Scientist: The target is an NTPase from Clostridium, possibly just one domain of it. What does the binding site look like?

Colleague: It combines arginine-bearing loops with a hydrophobic patch formed by strands and a neighbouring helix. Every structure and outcome here is computed, with no binding measured.

Scientist: The target sequence is: MGNIILLSGEPRIGKTTALKKIIHSIGKENCIGFYTEEIRGKFDRSGFQCVSLDGTRKKIADVNLDTNVRMGRYGIDIEGFENFAIPILNNSYTSNKITIIDEIGPIQFLSTKFKQEISNILTSSTCVIGTIFYNNHPDIDKIKRIPGVKIYYMAIENRTTILETVLQEIQQVVHSSSLSKEASI

The starting design, a 71-residue minibinder, is: SIEEHVRAFRKLNKKERKRILNELMDEVLMKSGGMSDDSPSPFQSLSLEEARELLRQLQEINREMDRRGLN

Computed backbone of the complex, before any changes:
């Protein structure tokens, strides 16, 4: 079982920002996976996209998508998300890299394939750093209970301390997992 | 508070009301759907239940104002 570190917290608490700082500290070349960004229109948000660590982008939610699956103002492209995320996660098993997953959340869990793959990867030997939904959700709550999953709950008052703690844990993981690689640092 | 948001909303023209409704709908989505976004919002301090209730009230007010032709 690999080391699994998940950041949780209410929206806008800075989970993705903290995750990006962690990626920067590890070095992007030592990471595989994806994170999520908003897409801004002229006056407001027009959608959301996933961004892989290699820079590939996939729009997964858009105000102009006319899909059967909608959340709020956005049509959700579940199949597009699967075609983007599943290959990345499959490649992570053999990458010898830290797997980045932003976010294990209700929208992403509309995909049965993604739900299964998260369960598979978090019970494997893969090292994962990611984000997870703050509130109760029947399927996501099961993920939170997987042995070895460590969740940091971010709030305004503790988010700097959590970032520092996670960075220290990551250095220990990198050090313990590959002595020859850590010696070159 | 919810009451303060309602009072401010009633003073807005039609275009401004649509923008506020879109922001509030996004806040509800983020709180319930878990999409990552670190941008500030005037509604970020509301709980999910508060945001849903405010959205319900503002949608009702907006429909009434639109029906009456108020801008």
């Amino acid at each position: 079982m690999g080391n699994i570190i998940l950041l949780s917290g209410e929206p806008r608490i800075g989970k993705t920002t903290a995750l990006k700082k962690i990626i920067h500290s590890i070095g992007k070349e030592n990471c595989i996976g994806f994170y999520t960004e908003e897409i801004r229109g002229k006056f407001d948000r027009s959608g959301f996209q996933c961004v892989s660590l290699d820079g590939t982008r996939k729009k997964i939610a858009d105000v102009n998508l006319d899909t059967n699956v909608r959340m709020g103002r956005y049509g959700i492209d579940i199949e597009g998300f699967e075609n983007f995320a599943i290959p990345i996660l499959n490649n992570s098993y053999t990458s010898n890299k830290i797997t980045i997953i932003d976010e294990i959340g209700p929208i992403q869990f509309l995909s049965t394939k993604f739900k299964q793959e998260i369960s598979n990867i978090l019970t494997s030997s893969t090292c994962v750093i990611g984000t997870i939904f703050y509130n109760n959700h029947p399927d996501i709550d099961k993920i939170k209970r997987i042995p070895g999953v460590k969740i940091y709950y971010m709030a305004i008052e503790n988010r700097t301390t959590i970032l520092e703690t996670v960075l220290q844990e990551i250095q220990q993981v990198v050090h313990s997992s590959s002595l020859s690689k850590e010696a070159s640092i | 508070s919810i009451e303060e948001h309602v009072r401010a909303f009633r003073k807005l023209n039609k275009k401004e009301r649509k923008r506020i409704l879109n922001e509030l709908m996004d806040e509800v989505l983020m709180k319930s759907g878990g999409m990552s976004d670190d941008s500030p919002s005037p509604f970020q301090s509301l709980s999910l239940e508060e945001a849903r209730e405010l959205l319900r009230q503002l949608q009702e007010i907006n429909r009434e104002m639109d029906r009456r032709g108020l801008n």

It meets the target through its second helix and the following loop. The first trial is Asp26Tyr, in that helix. What does the aspartate touch?

Colleague: It forms salt bridges with target Arg45 and Arg73 and hydrogen-bonds to Tyr74. With tyrosine, the modelled interface deteriorates. No reliable pose emerges, so any reason is tentative, but a neutral ring cannot replace those charge pairs.

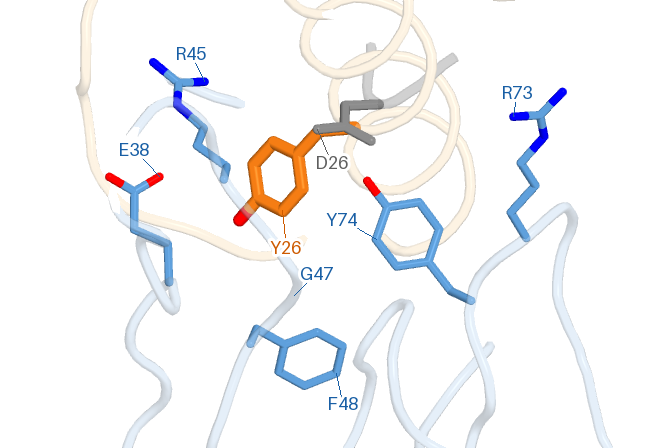
Asp26Tyr near target Arg45, Arg73 and Tyr74, with the old side chain gray, the new one orange and target residues blue. Each close-up shows one of several predicted models, with close polar atoms joined by dashes; the discussion ignores those that don't recur across predictions.

Scientist: What about Asp37Ser, in the binder's loop?

Colleague: Asp37 pairs with target Arg12 and Arg45 but sits near the negative Glu38. The edit is predicted to strengthen binding and gives a new running best. Serine keeps a backbone hydrogen bond to Arg12 and adds a hydrogen bond to Glu38. Relieving the repulsion probably outweighs the lost salt bridges.

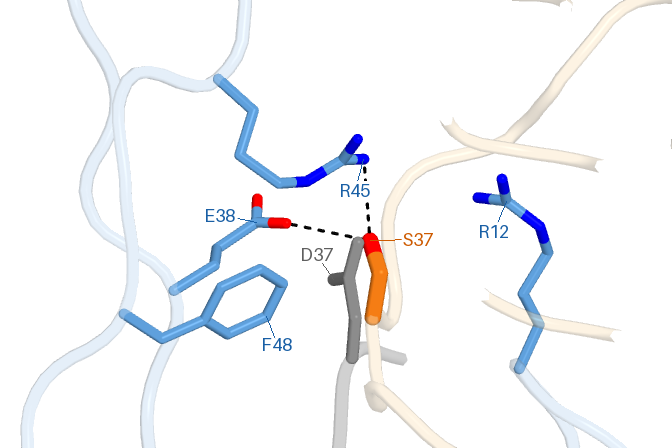
Asp37Ser with target Arg12, Glu38 and Arg45.

Scientist: And Asp26Asn, Met30Ile and Asp38Glu together?

Colleague: Asp26 has its salt bridges, Met30 rests against target Pro11, Arg45 and Phe48, and Asp38 hydrogen-bonds to target Thr17. This set is expected to hurt badly. Binder Glu38 keeps the Thr17 bond, but Ile30 loses Arg45 and Asn26 forms neither salt bridge. The missing charge is a plausible cause, though not isolated here.

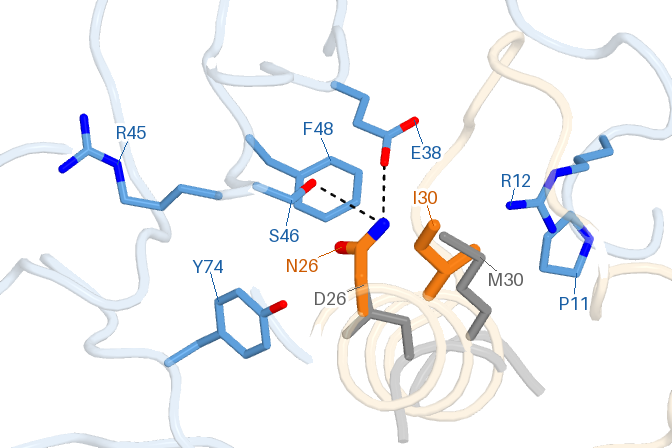
Asp26Asn and Met30Ile with target Pro11, Arg45, Phe48 and Tyr74.

Scientist: How do Lys31Met, Gly33Val and Gln44Tyr fare?

Colleague: Lys31 and Gly33 only graze the target around Phe133, while Gln44 lies against target Arg12. The modelled interface deteriorates sharply, with no trustworthy pose. Valine may restrict a turn that glycine allows, but any of the edits could be responsible.

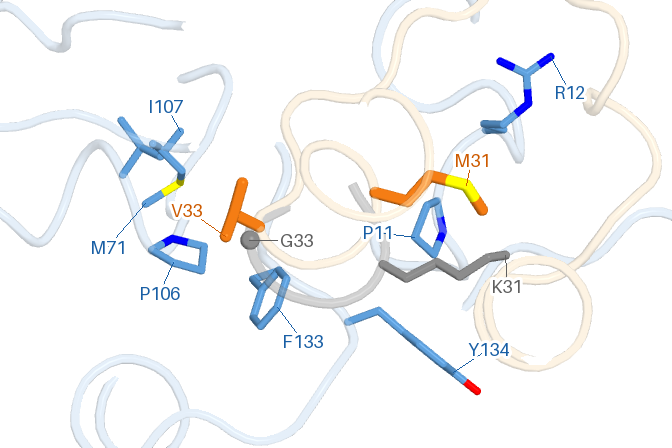
Gly33Val and Lys31Met near target Pro11, Pro106, Ile107 and Phe133.

Scientist: What happens with Ser36Glu?

Colleague: This loop serine brushes target Thr16, Phe48 and Glu103. Predicted binding stays about the same, and the serine remains. Glutamate gains a salt bridge with target Lys15 but approaches Glu103, so attraction and repulsion may cancel.

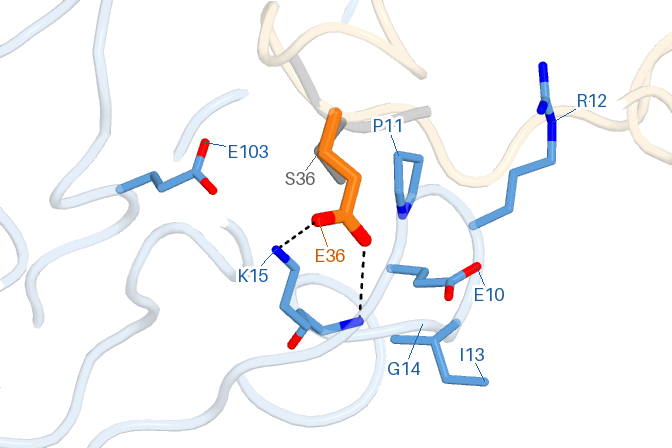
Ser36Glu with target Lys15 and Glu103.

Scientist: Suppose we combine Glu23Arg, Gly33Ala and Met35Ser.

Colleague: Glu23 and Gly33 make only glancing contact, while Met35, in the loop, lies on target Phe48 and Ile107. The modelled interface is essentially no better or worse, so none is kept. Arg23 pairs with target Asp44, and Ala33 meets Pro106 and Ile107, perhaps compensating as Ser35 loses Ile107.

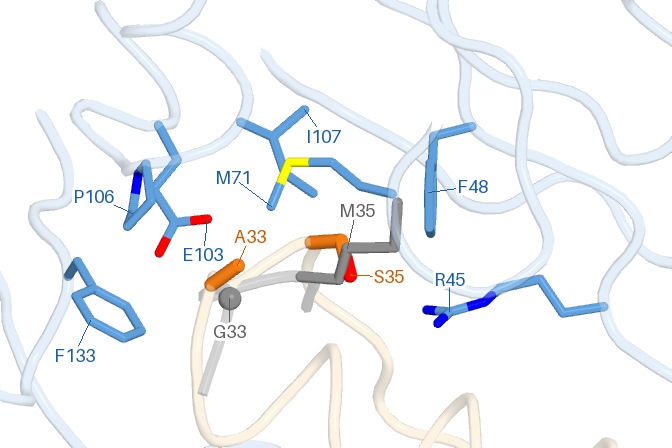
Met35Ser and Gly33Ala with target Phe48, Glu103, Pro106 and Ile107.

Scientist: What does Met25Phe do?

Colleague: Met25, on the helix, leans against target Arg73. The edit is predicted to weaken binding. Phenylalanine touches the same arginine, while binder Leu29 gains target Gly72 and binder Met30 loses target Arg45. Those shifts offer no clear explanation.

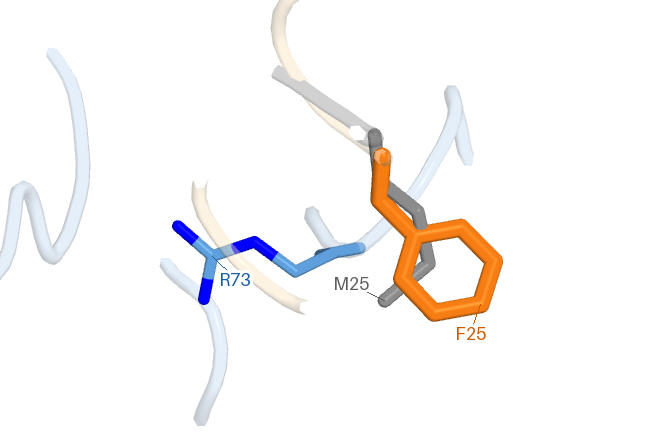
Met25Phe beside target Arg73.

Scientist: How about Met25Gln with Ser32Thr and Ser39Arg?

Colleague: Met25 still contacts target Arg73, Ser32 skims Pro106 and Phe133, and Ser39 hydrogen-bonds to Glu38 and, through its backbone, to Arg12. The modelled interface improves, and all three edits enter the running best. Gln25 and Thr32 keep the old contacts, while Arg39 makes a salt bridge with target Glu38 despite the nearby Arg40. That pairing is the likeliest contributor, though it is not tested alone.

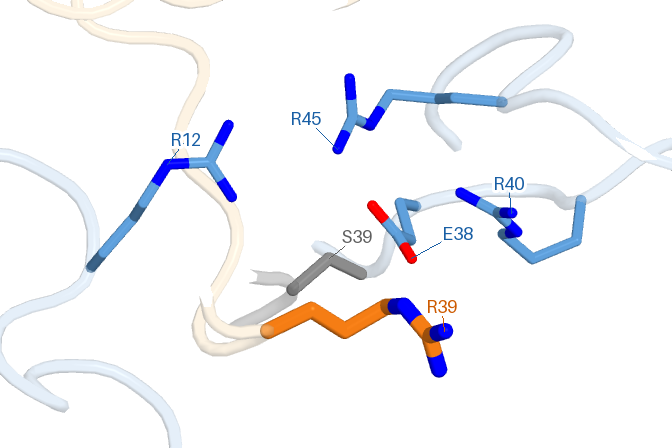
Ser39Arg with target Arg12, Glu38 and Arg40.

Scientist: And Glu27Gln, Lys31Leu and Met35Asn?

Colleague: Glu27 pairs with target Arg12, Lys31 lightly touches Pro11, and Met35 sits on Phe48, Ile60 and Ile107. Little change in binding is expected, and the running best stands. Gln27 hydrogen-bonds to target Arg12, Leu31 settles against Pro11, and Asn35 gives up Ile60 but bonds to Arg45, Glu103 and Gln108. The gains seem to balance the losses.

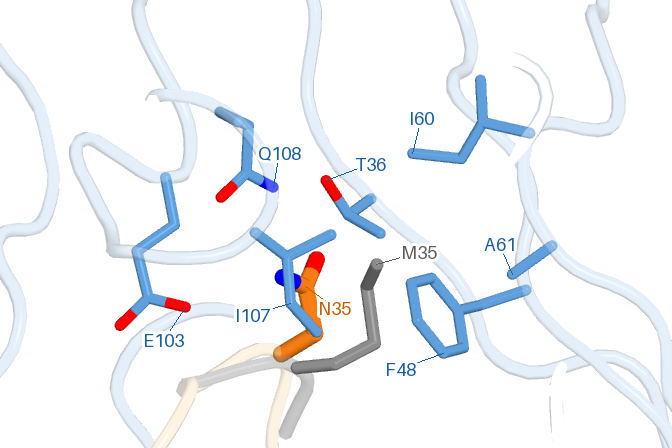
Met35Asn among target Phe48, Ile60, Glu103, Ile107 and Gln108.

Scientist: What of Arg19Glu, Ser37Gln and Ser41Gln?

Colleague: Arg19 is at the edge, near target Phe43 and Asp44. Ser37 bonds to target Arg12 and Glu38, and Ser41 touches Arg12. The combination is predicted to weaken binding greatly, and the binder's placement becomes uncertain. Longer side chains might crowd the loop, or Glu19 might repel target Asp44.

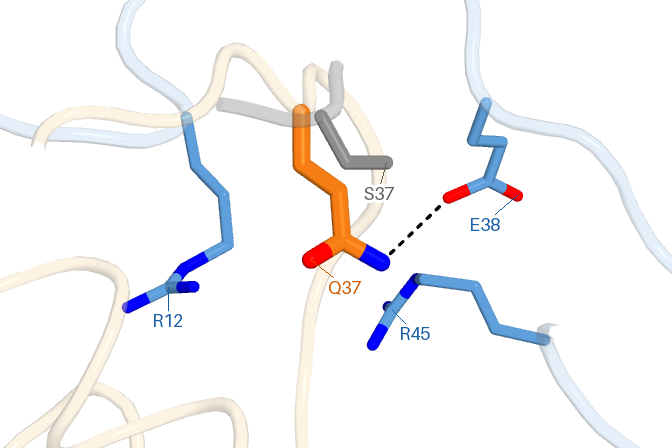
Ser37Gln near target Arg12, Glu38 and Arg45.

Scientist: Where do Leu29Phe, Met30Glu and Asp66Asn lead?

Colleague: Leu29 contacts target Met71 and Tyr74, and Met30 contacts Pro11, Arg12, Arg45 and Phe48. Asp66, in the binder's third helix, has no lasting contact. These edits are expected to help, and all join the running best. Phe29 extends to target Phe48, Gly72 and Ile107, while Glu30 takes over salt bridges to Arg12 and Arg45 from binder Glu23 and Glu27. Asn66 stays clear of the target. Fuller hydrophobic packing and well-placed charge may both contribute.

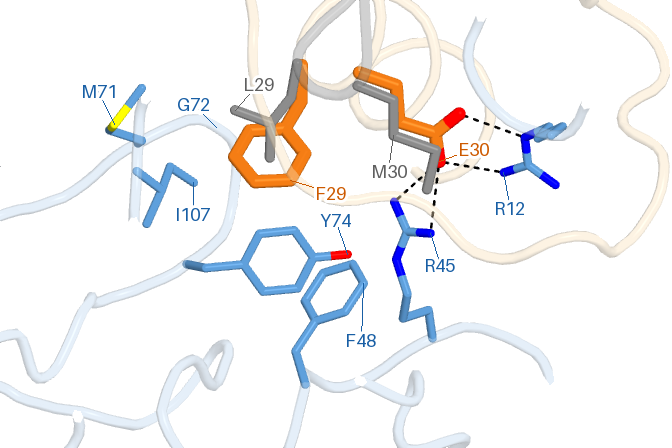
Leu29Phe and Met30Glu with target Arg12, Arg45, Phe48, Met71, Tyr74 and Ile107.

Scientist: What if Asp26Asn is made by itself?

Colleague: Asp26 still bridges target Arg45 and Arg73 and bonds to Tyr74. Predicted binding weakens severely. Asparagine hydrogen-bonds to Arg73 and Tyr74 but makes no salt bridges. Since its shape is so similar, the negative charge appears to be what matters, consistent with the tyrosine result.

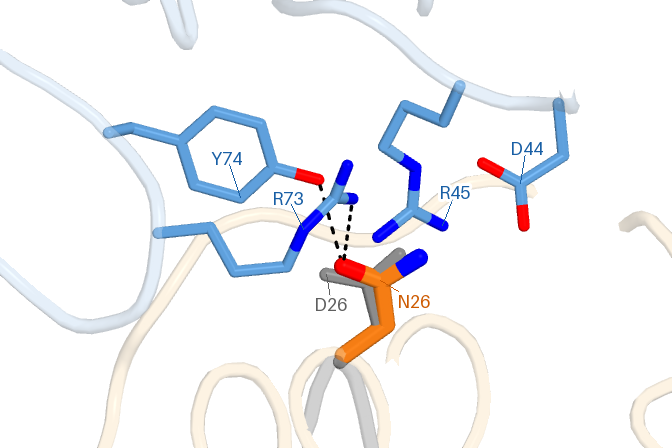
Asp26Asn with target Arg45, Arg73 and Tyr74.

Scientist: Take Met35Pro, Arg39Ser and Gln44Glu.

Colleague: Met35 covers target Phe48, Ile60 and Ile107, Arg39 pairs with Glu38, and Gln44 rests on Arg12. The modelled interface deteriorates markedly. Pro35 loses both isoleucines, Ser39 lacks the salt bridge, and Glu44 hardly reaches target Arg12. Binder Ser37 also loses its bond to target Glu38, so proline may be reshaping the loop.

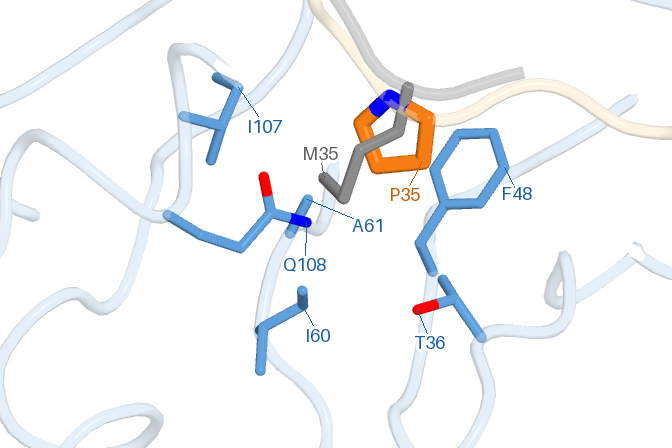
Met35Pro with target Thr36, Phe48, Ile60 and Ile107.

Scientist: And Glu27Gln, Glu30Gly and Arg39Gln?

Colleague: Glu27 now just grazes target Arg12, Glu30 bridges Arg12 and Arg45, and Arg39 pairs with Glu38. This is expected to hurt considerably. Gln27 gains a hydrogen bond to target Arg12, but the salt bridges from positions 30 and 39 vanish, and binder Phe29 leaves target Phe48. Lost charge pairing is a likely reason, and glycine may also loosen the helix.

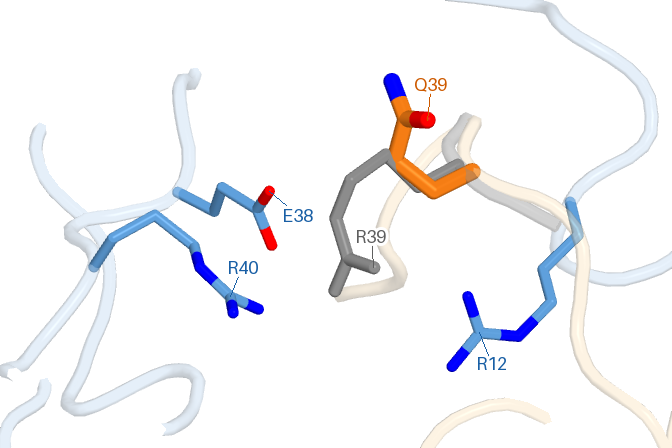
Arg39Gln with target Arg12, Glu38 and Arg40.

Scientist: How do Ser37Ile, Asp38Gly and Arg39Lys compare?

Colleague: Ser37 and Arg39 both engage target Glu38, while Asp38 hydrogen-bonds to the backbone of target Gly14, Thr16 and Thr17. A large weakening of binding is predicted. Ile37 finds new packing, including on target Phe48, but Gly38 loses those backbone bonds and Lys39 makes no salt bridge. The added packing apparently cannot replace the polar network.

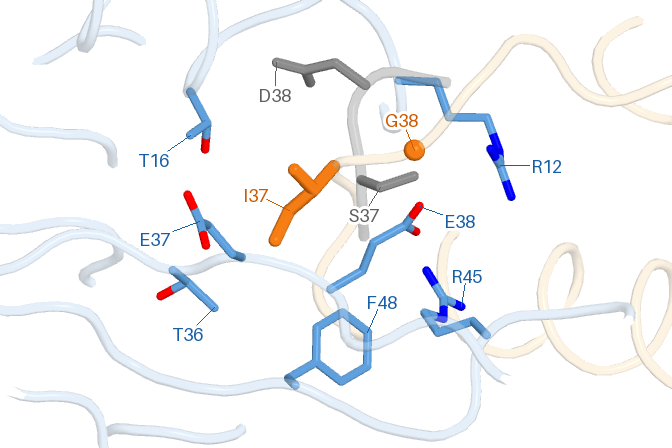
Ser37Ile and Asp38Gly with target Arg12, Thr16, Thr36, Glu38 and Phe48.

Scientist: What about Arg19Tyr, Gly34Ala and Pro40Lys?

Colleague: Arg19 lies against target Phe43, while Gly34 and Pro40 are in faint contact with Ile107 and Arg12, respectively. The modelled interface deteriorates substantially. Tyr19 scarcely meets Phe43, Ala34 presses on Ile107, and Lys40 remains peripheral. These small shifts explain little, though replacing glycine and proline could alter the loop's shape.

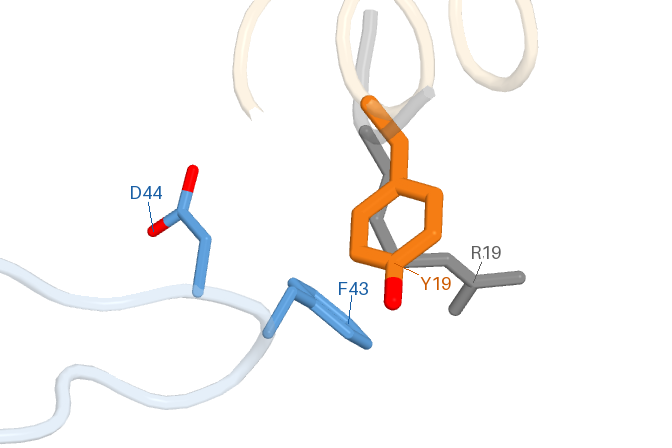
Arg19Tyr near target Phe43 and Asp44.

Scientist: Which design comes out best overall?

Colleague: The one carrying Met25Gln, Leu29Phe, Met30Glu, Ser32Thr, Asp37Ser, Ser39Arg and Asp66Asn. Its interface is confidently modelled, and it is predicted to bind far better than the start.

Its sequence is: SIEEHVRAFRKLNKKERKRILNELQDEVFEKTGGMSSDRPSPFQSLSLEEARELLRQLQEINREMNRRGLN

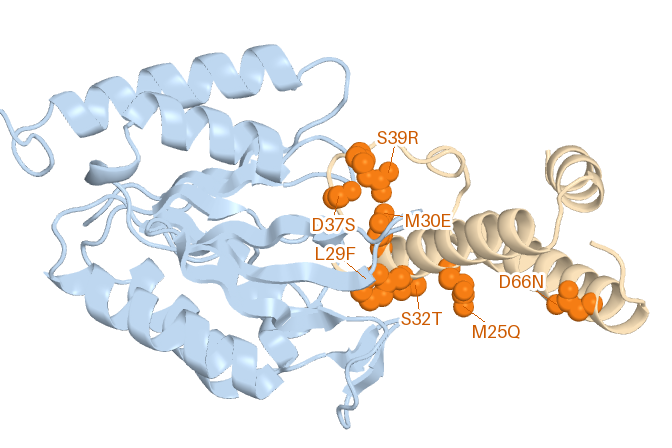
The final complex, with the target pale blue, the binder pale orange and side chains that differ from the start as orange spheres.

Scientist: So what does this target want from a binder?

Colleague: On the helix, the predictions favor aspartate at 26, facing target Arg45 and Arg73. They also favor, as a pair, an aromatic ring at 29 for the patch around target Phe48, Met71 and Tyr74, and glutamate at 30 for Arg12 and Arg45.

In the loop, they favor serine at 37 and arginine at 39 to complement target Glu38, with Asp38 gripping the backbone of target Gly14, Thr16 and Thr17. Met35 covers hydrophobic surface, though serine and asparagine are tolerated alongside other edits.

The clearest things to avoid are a neutral residue at 26, aspartate at 37 and phenylalanine at 25. Combined edits also suggest caution about stripping the charges at 30, 38 and 39, enlarging 37, putting proline at 35, or replacing Gly34 and Pro40.